# Designing a minibinder against a Legionella feeleii macrophage killing protein

The binder covers a stretch of β-sheet on its target, the macrophage killing protein with similarity to conjugation protein from Legionella feeleii, along with an adjoining loop and part of a neighboring helical region. The sequence used here may represent a single domain of that protein. All structures, and all gains, losses and ties in binding, come from computation rather than measurement.

Target sequence: MANSRRTHREKPSIPKHPLNGTTFFPSLDYADDNDVATWTRQVLISTLSIDYTVTPENFAILQENYMPTAWEALQDFVGDQVNVIRAEKLTLHPVAIGPATVVRSGVSFDIHYWRVNQSIAIPELNMTIDDFSVIVIKANNPPFLIQNMTMIKHDS

Starting binder, 66 residues: DFFKENRLAETLTEGNKVTIYYQNKKTGEIRHTIFYVSDEKMKELKSVFKYYPELLSLEFLFKLLQ

Modelled complex:
């Protein structure tokens, strides 16, 4: 829309993770456990719904839902798979196995948090993650962020 | 080695007691370490969580809590 009213060169903007909105706005009106679990499931599924056309730039857009430490853990998990996805021209269709569950919540360092578990299968990779276990924190924009991520593998 | 093999899983506070949970990346085992911190150190930790969350890693927390 604002594509031209100015004739001077606009400065490039560098994407930032959402530090400024993460912890300081007491604007959450309803963050009951069910809403947090639903948000978490949607974010995890969206993140894992990638195909062979993915670029580093496209993948980085997903970073906005993750704090840097969680994003690093996700990249450790997904990083090796991107090469396979591209080589085999895959389109991933992750499937949530059962509901996302808030296993506990509370306040730590003056920040409201939830630990959410979600099992996910990725058939195209012959992969099942028995529990994606994440710490979700209350933020302002976006209203939630994934702070930390762990995976629990059973018998593998 | 330790910080390469483990990832931060959770932090909990109860007053001045800080519990750090971490997971071994290969085995999935979760262990914890407990620190008792001064009021001044707790204020510093809250400031990091609030203003510099990008610094929150297992290594950073262990170094800060020592």
């Amino acid at each position: 829309m604002a594509n031209s009213r100015r004739t001077h060169r606009e400065k490039p903007s560098i994407p930032k993770h959402p530090l400024n909105g993460t912890t300081f706005f007491p604007s959450l009106d309803y963050a009951d456990d069910n809403d947090v679990a639903t948000w978490t499931r949607q974010v995890l599924i969206s993140t894992l719904s990638i195909d062979y056309t993915v670029t580093p730039e496209n993948f980085a857009i997903l970073q906005e839902n993750y704090m840097p430490t969680a994003w690093e853990a996700l990249q450790d998990f997904v990083g090796d798979q991107v090469n396979v996805i591209r080589a085999e021209k895959l389109t991933l269709h992750p499937v949530a196995i059962g509901p996302a569950t808030v296993v506990r919540s509370g306040v730590s360092f003056d920040i409201h948090y939830w630990r959410v578990n979600q099992s996910i299968a990725i058939p195209e990779l012959n992969m099942t993650i028995d529990d994606f276990s994440v710490i979700v924190i209350k933020a302002n924009n976006p209203p939630f962020l994934i702070q930390n991520m762990t995976m629990i593998k059973h018998d593998s | 080695d330790f910080f390469k093999e483990n990832r931060l899983a959770e932090t909990l506070t109860e007053g001045n007691k800080v519990t750090i949970y971490y997971q071994n990346k290969k085995t999935g085992e979760i262990r914890h370490t407990i620190f008792y911190v001064s009021d001044e150190k707790m204020k510093e930790l809250k400031s990091v969580f609030k203003y510099y969350p990008e610094l929150l890693s297992l290594e950073f927390l262990f170094k800060l809590l020592q």

The binder's first strand runs along the target's sheet near Ser108, Tyr113 and Arg115, while its first two strands and first helix surround the target's Phe109. Each design is made from the best one so far, called the working design, and compared with it. Mutations are always in the binder.

## Thr11Gly

The Thr11Gly variant is predicted to bind more weakly than the working design. Thr11, in the first strand, makes a backbone hydrogen bond to the target's Ser108, and with glycine the binder cannot be placed reliably. Glycine could make the same bond, so the likely cost is its flexibility: it supports a strand much less well than β-branched threonine.

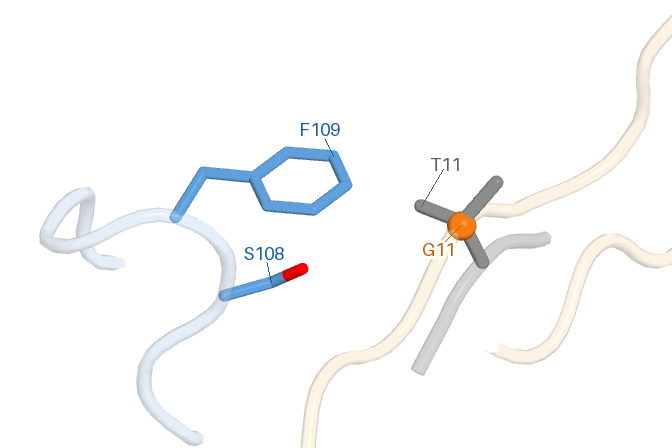
Thr11Gly beside target Ser108 and Phe109, with the old side chain gray, the new one orange and target residues blue. Throughout, dashed lines are the polar contacts of just the one model drawn; only those that persist from model to model count as bonds in the text.

## Gln23Arg + Lys46Val

Modelling Gln23Arg + Lys46Val suggests poorer binding. Gln23, in the second strand, rests against the target's Thr150. Lys46, in the first helix, lies along the target's Phe109 and Asp110 and forms a salt bridge with the aspartate. Valine cannot supply that charge, but the variant has no dependable docked structure and either mutation could be responsible.

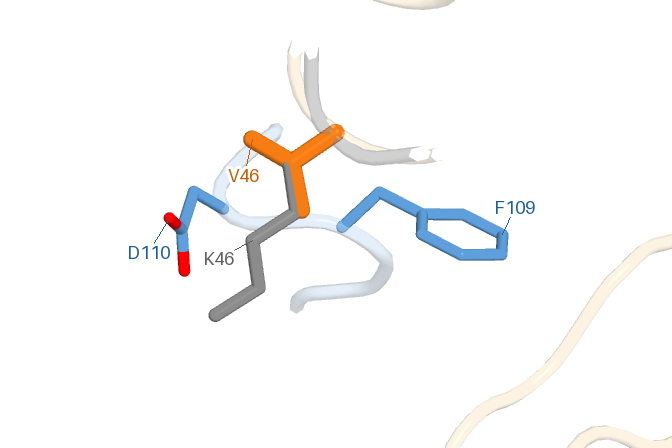
Lys46Val, with the variant laid onto the earlier pose, near target Phe109 and Asp110.

## Leu56Pro

For predicted binding, Leu56Pro is inconsequential. This loop leucine only grazes the target's Thr69 and Gln147, and proline still brushes Thr69. The binder's Thr11 gains contact with Phe109, to no net effect. Position 56 appears peripheral, and Leu56 stays.

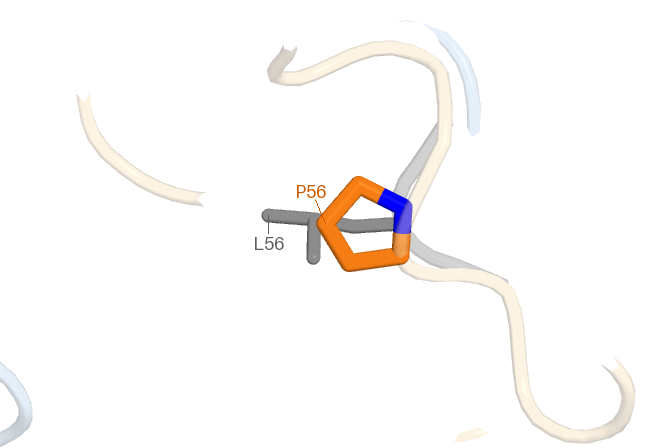
Leu56Pro, with the old binder laid onto the new pose and no target residue close enough to be drawn.

## Val18Asn

Looking at Val18Asn, the computed verdict is unfavorable. Val18, in the second strand, presses against the ring of the target's Phe109, and the asparagine variant finds no convincing placement. A polar amide is probably a poor partner for this greasy surface.

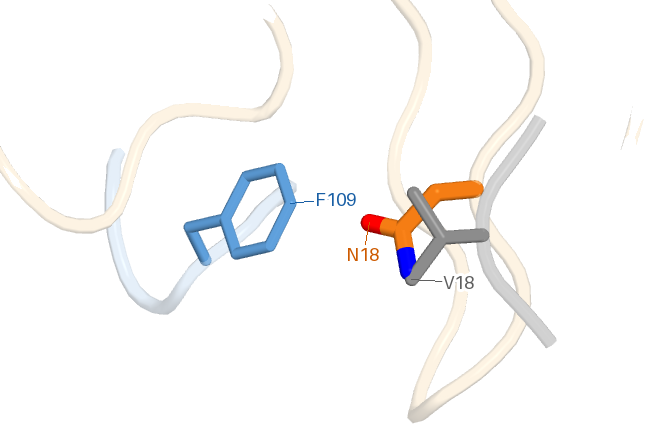
Val18Asn, with the variant laid onto the earlier pose, next to target Phe109.

## Pro53Asp

The Pro53Asp variant is expected to bind about as strongly as the working design. This loop position trades contact with the target's Met67 for contact with Pro68. Meanwhile the binder's Glu10 settles against Arg115, and its Leu56 makes a backbone hydrogen bond to Thr69. The changes bring no clear benefit, so Pro53 stays.

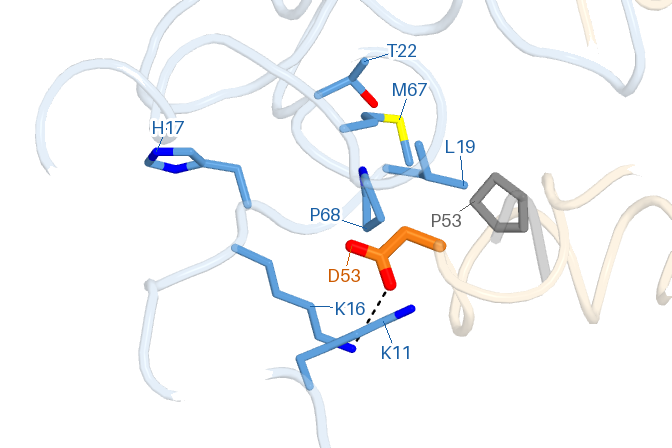
Pro53Asp among target residues including His17, Leu19, Met67 and Pro68.

## Leu8Ile

Modelling Leu8Ile suggests much better binding. Both side chains lie against the target's Asn148, and farther along the first strand Thr13 gains a hydrogen bond to the backbone of the target's Phe109. The contacts alone hardly explain so large a gain. Isoleucine is β-branched and favors extended backbones, so it may steady the strand in its binding shape. This becomes the working design.

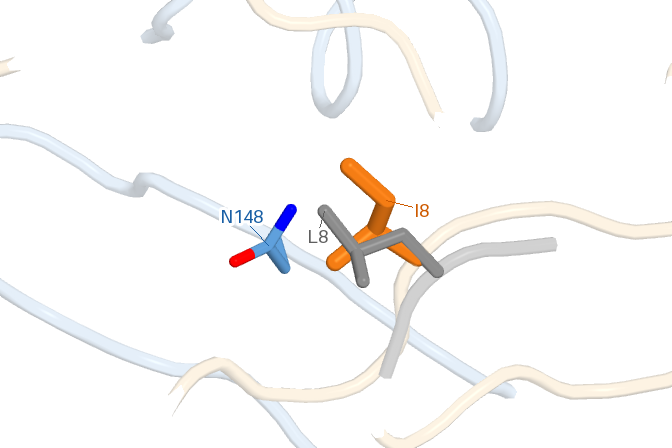
Leu8Ile beside target Asn148.

## Arg7Lys

For predicted binding, Arg7Lys is very harmful. In the working design, Arg7 of the first strand lies against the target's Ala73 and forms a salt bridge with Asp76. Lysine instead hydrogen-bonds to the backbone of Met149. The binder shifts, and its Ile8 leaves Asn148, although its Glu10 gains contacts with Arg104 and Tyr113. Positive charge alone seems insufficient: arginine's reach and broad guanidinium group probably matter.

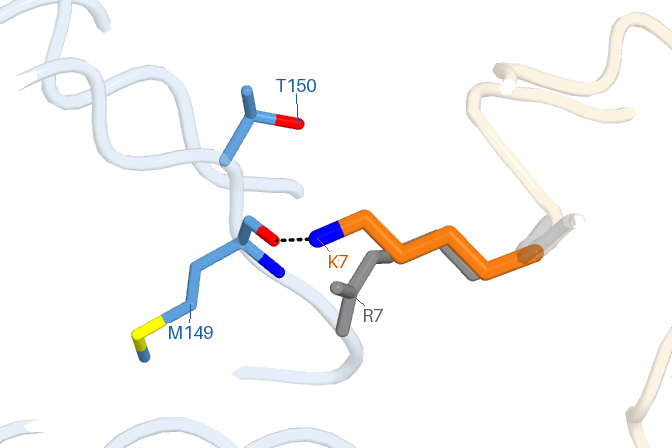
Arg7Lys, with the old binder laid onto the new pose, near target Met149 and Thr150.

## Val18Asp

Looking at Val18Asp, the computed verdict is strongly unfavorable. Valine's contact with the target's Phe109 gives way to a complex that cannot be modelled with confidence. Together with the asparagine result, this suggests that the position needs a nonpolar side chain. Burying a charge is costly, and both replacements are also poor strand formers.

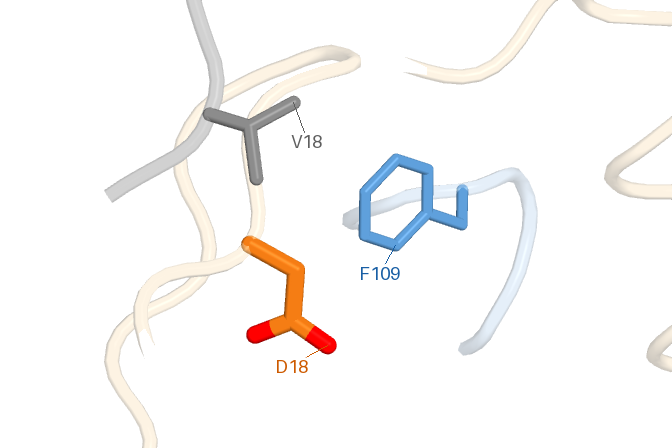
Val18Asp beside target Phe109.

## Gly28Tyr

The Gly28Tyr variant is predicted to bind more strongly than the working design. Gly28, in the third strand, only skims the target's Ile152, whereas tyrosine reaches Met151 and Lys153. Its ring probably adds useful contact with the nonpolar parts of these residues, where glycine has no side chain to offer. Tyr28 joins Ile8 in the working design.

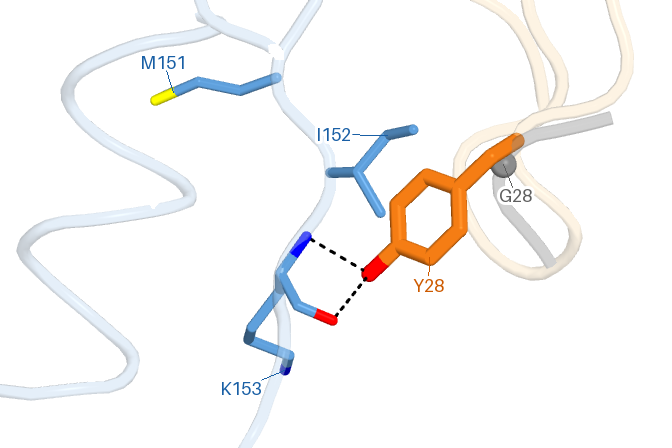
Gly28Tyr with target Met151, Ile152 and Lys153.

## Ala9Glu

Modelling Ala9Glu suggests poorer binding. Ala9, in the first strand, makes a backbone hydrogen bond to the target's Arg115. Glutamate keeps it and adds a salt bridge to Arg115, a backbone hydrogen bond to Asn148 and a hydrogen bond to Thr150.

However, the binder moves. Its Arg7 loses the salt bridge to Asp76, its Gln23 leaves Thr150, and its Ile8 swaps snug contact with Asn148 for a backbone hydrogen bond. Even with extra contacts from Glu10, the new arrangement apparently gives up more than it gains.

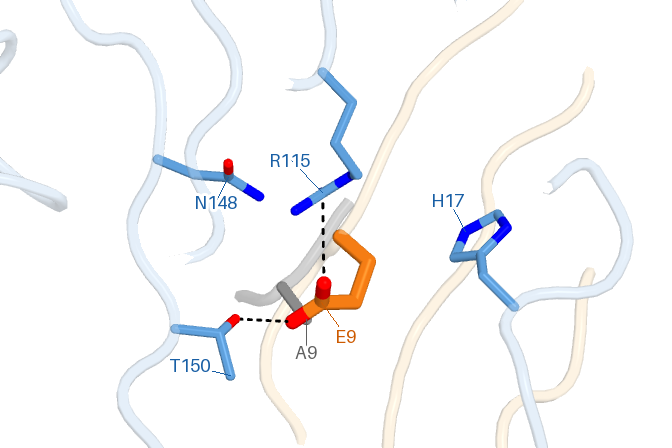
Ala9Glu with target His17, Arg115, Asn148 and Thr150.

## Glu10Asp + Lys25Leu

For predicted binding, Glu10Asp + Lys25Leu is very harmful. In the first strand, aspartate retains glutamate's salt bridges to the target's Arg104 and Arg115 and its contact with Ile135. In a loop, leucine replaces Lys25's salt bridge to the target's Asp76 with a glancing touch. The binder shifts, its Tyr28 leaves Met151 and its Ile30 meets Thr150. The lost charge pair is a plausible cause, but the shorter acid could also pull the strand out of place.

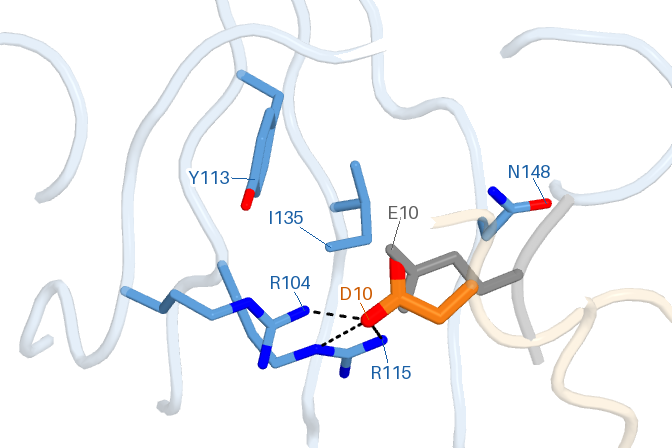
Glu10Asp with target Arg104, Tyr113, Arg115, Ile135 and Asn148.

## Thr13Ser

Looking at Thr13Ser, the computed verdict is neutral. Like threonine, serine in this first-strand position makes a backbone hydrogen bond to the target's Ser108, hydrogen-bonds to the backbone of Phe109 and lies against that residue. The binder's Thr11 loses its own bond to Ser108. The methyl group seems dispensable, and the working design is unchanged.

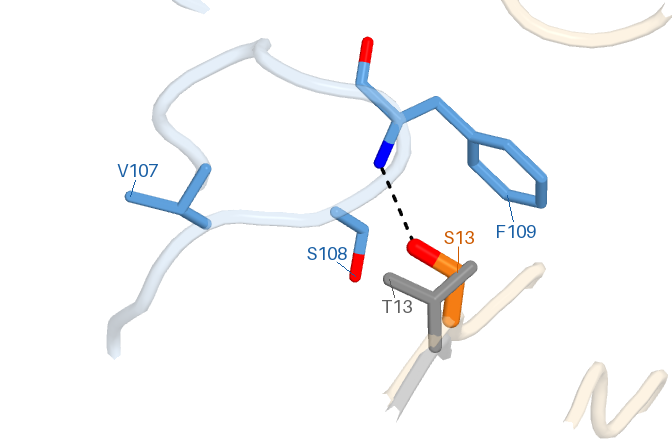
Thr13Ser with target Val107, Ser108 and Phe109.

## Lys50His + Glu54Gln

The Lys50His + Glu54Gln variant is expected to bind about as well as the working design. Lys50, in the first helix, has no lasting target contact, while histidine hydrogen-bonds to the backbone of Phe109 and meets Asp110 and Ile111. Loop position 54 goes from grazing the target's Pro68 to resting on Leu19. The binder shifts, bringing its Tyr52 against the target's Ile14 and Pro15. These added contacts yield no net gain, and neither mutation is kept.

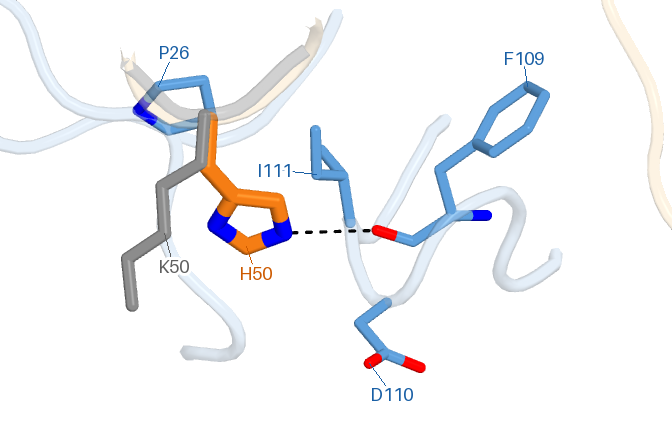
Lys50His, with the old binder laid onto the new pose, near target Pro26, Phe109, Asp110 and Ile111.

## Ala9Leu

Modelling Ala9Leu suggests much poorer binding. Leucine keeps the backbone hydrogen bond to the target's Arg115 and adds one to Asn148, but the binder is displaced. Its Glu10 and Thr13 gain contact with Tyr113 and Ser108, respectively, while Ile8 leaves Asn148, Gln23 leaves Thr150 and Lys25 loses its salt bridge to Asp76. As with glutamate, the damage seems to come from disturbing the neighbors.

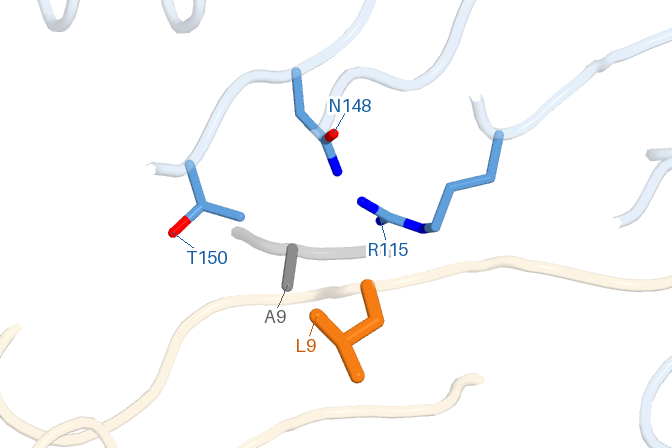
Ala9Leu with target Arg115, Asn148 and Thr150.

## Glu10Gln + Thr13Ser

For predicted binding, Glu10Gln + Thr13Ser is beneficial. Gln10 stays against the target's Ile135 but gives up the salt bridges to Arg104 and Arg115. Ser13 preserves threonine's contacts, and the binder's Thr11 now touches Phe109.

Thr13Ser alone is neutral in the same background, which points to Gln10, either by itself or in concert with serine. The contacts do not readily explain the gain, though a neutral amide may be easier to bury beside Ile135 than a carboxylate. Both mutations enter the working design.

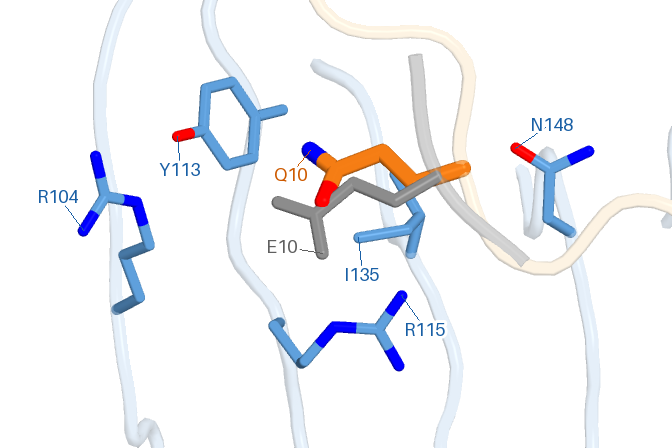
Glu10Gln with target Arg104, Tyr113, Arg115, Ile135 and Asn148.

## Glu54Asp

Looking at Glu54Asp, the computed verdict is neutral. The shorter acid sits against the target's Pro68, which glutamate only brushes. Closer contact at this loop seems to count for little, and Glu54 stays.

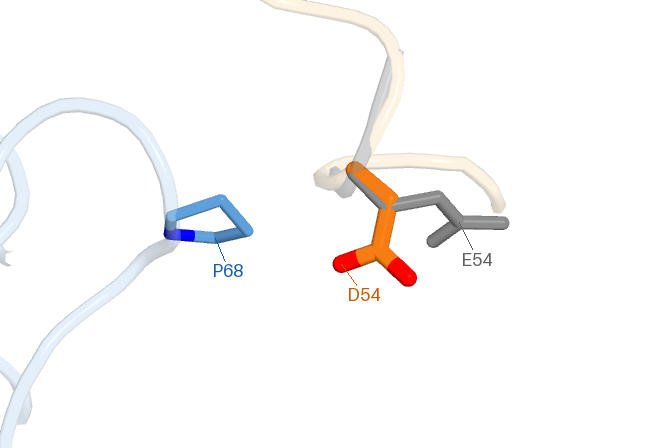
Glu54Asp beside target Pro68.

## Ala9Glu + Gln10Glu

The Ala9Glu + Gln10Glu variant is predicted to bind far more weakly than the working design. Glu9 adds a salt bridge to the target's Arg115 and a backbone hydrogen bond to Asn148, while Glu10 restores the salt bridges to Arg104 and Arg115.

The binder shifts, and its Lys50 and Pro53 reach Asn140 and Ala139. Its Arg7 loses the salt bridge to Asp76, Ile8 again trades close contact with Asn148 for a backbone bond, and Tyr28 leaves Ile152. Earlier results cast suspicion on both mutations, but their shares cannot be separated here.

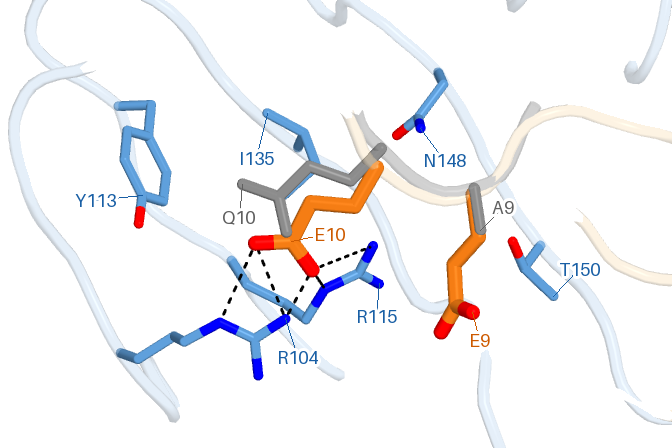
Ala9Glu + Gln10Glu among target residues including Arg104, Arg115, Ile135 and Asn148.

## Glu14Ile + Leu45Arg

Modelling Glu14Ile + Leu45Arg suggests much poorer binding. Glu14, in the first strand, has only a faint contact with the target's Arg104, while Leu45, in the first helix, sits against Phe109. The variant has no reliable placement. A charge in the nonpolar pocket around Phe109 is the likelier problem, although neither mutation is tested alone.

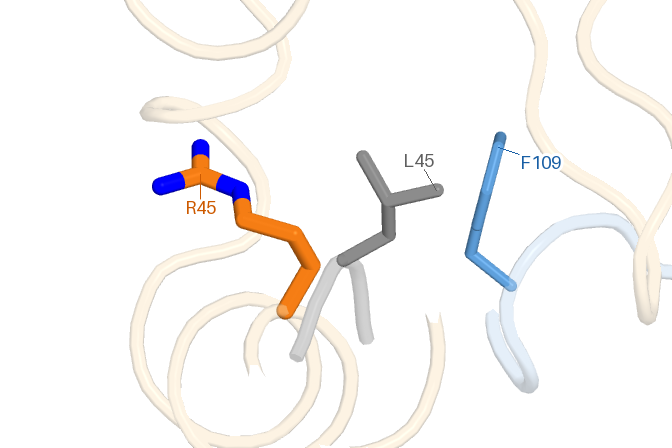
Leu45Arg, with the variant laid onto the earlier pose, near target Phe109.

## Ala9Gln

For predicted binding, Ala9Gln is inconsequential. Glutamine rests against the target's Thr150 in place of alanine's backbone hydrogen bond to Arg115, without the displacement seen for glutamate or leucine. Size alone therefore seems not to explain those losses. A flexible, neutral polar side chain may fit more easily, though Gln10 and Ser13 also make this a different background. Ala9 stays.

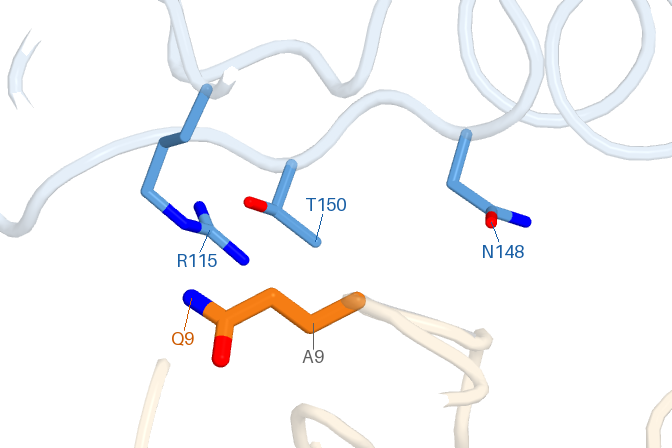
Ala9Gln with target Arg115, Asn148 and Thr150.

## The final design

The best design overall carries Leu8Ile + Glu10Gln + Thr13Ser + Gly28Tyr. It is predicted to bind far better than the starting binder, and its interface is modelled with confidence.

Final sequence: DFFKENRIAQTLSEGNKVTIYYQNKKTYEIRHTIFYVSDEKMKELKSVFKYYPELLSLEFLFKLLQ

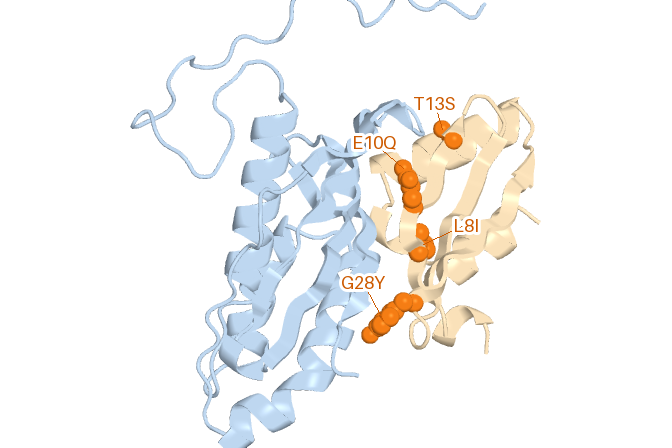
The final complex, with the target pale blue, the binder pale orange and side chains that differ from the start as orange spheres.

## What this target wants from a binder

The predictions favor a well-ordered first strand along the target's sheet. On the binder, that means isoleucine at 8 against Asn148, alanine or glutamine at 9, neutral glutamine at 10 beside Ile135, and threonine rather than glycine at 11. Leu12 covers the target's Tyr113, and either serine or threonine at 13 can bond to Ser108 and Phe109.

They also favor a nonpolar pocket for the target's Phe109, built from the binder's Val18, Met42, Leu45 and Phe49, with Lys46 pairing with Asp110 at the rim. Val18 has the most direct support. Elsewhere, the target's Asp76 is best met by arginine at binder position 7 and probably lysine at 25, and tyrosine at 28 extends the interface to Ile152 and Lys153. Binder positions 50, 53, 54 and 56 tolerate the changes tried without gaining from them.

The predictions argue against polar or charged side chains inside the Phe109 pocket, lysine at 7, and leucine or glutamate at 9. Acids aimed at the target's Arg104 and Arg115 bring no evident reward, and every variant that loses the snug fit of Ile8 against Asn148 is predicted to bind more weakly, whatever new bonds it makes.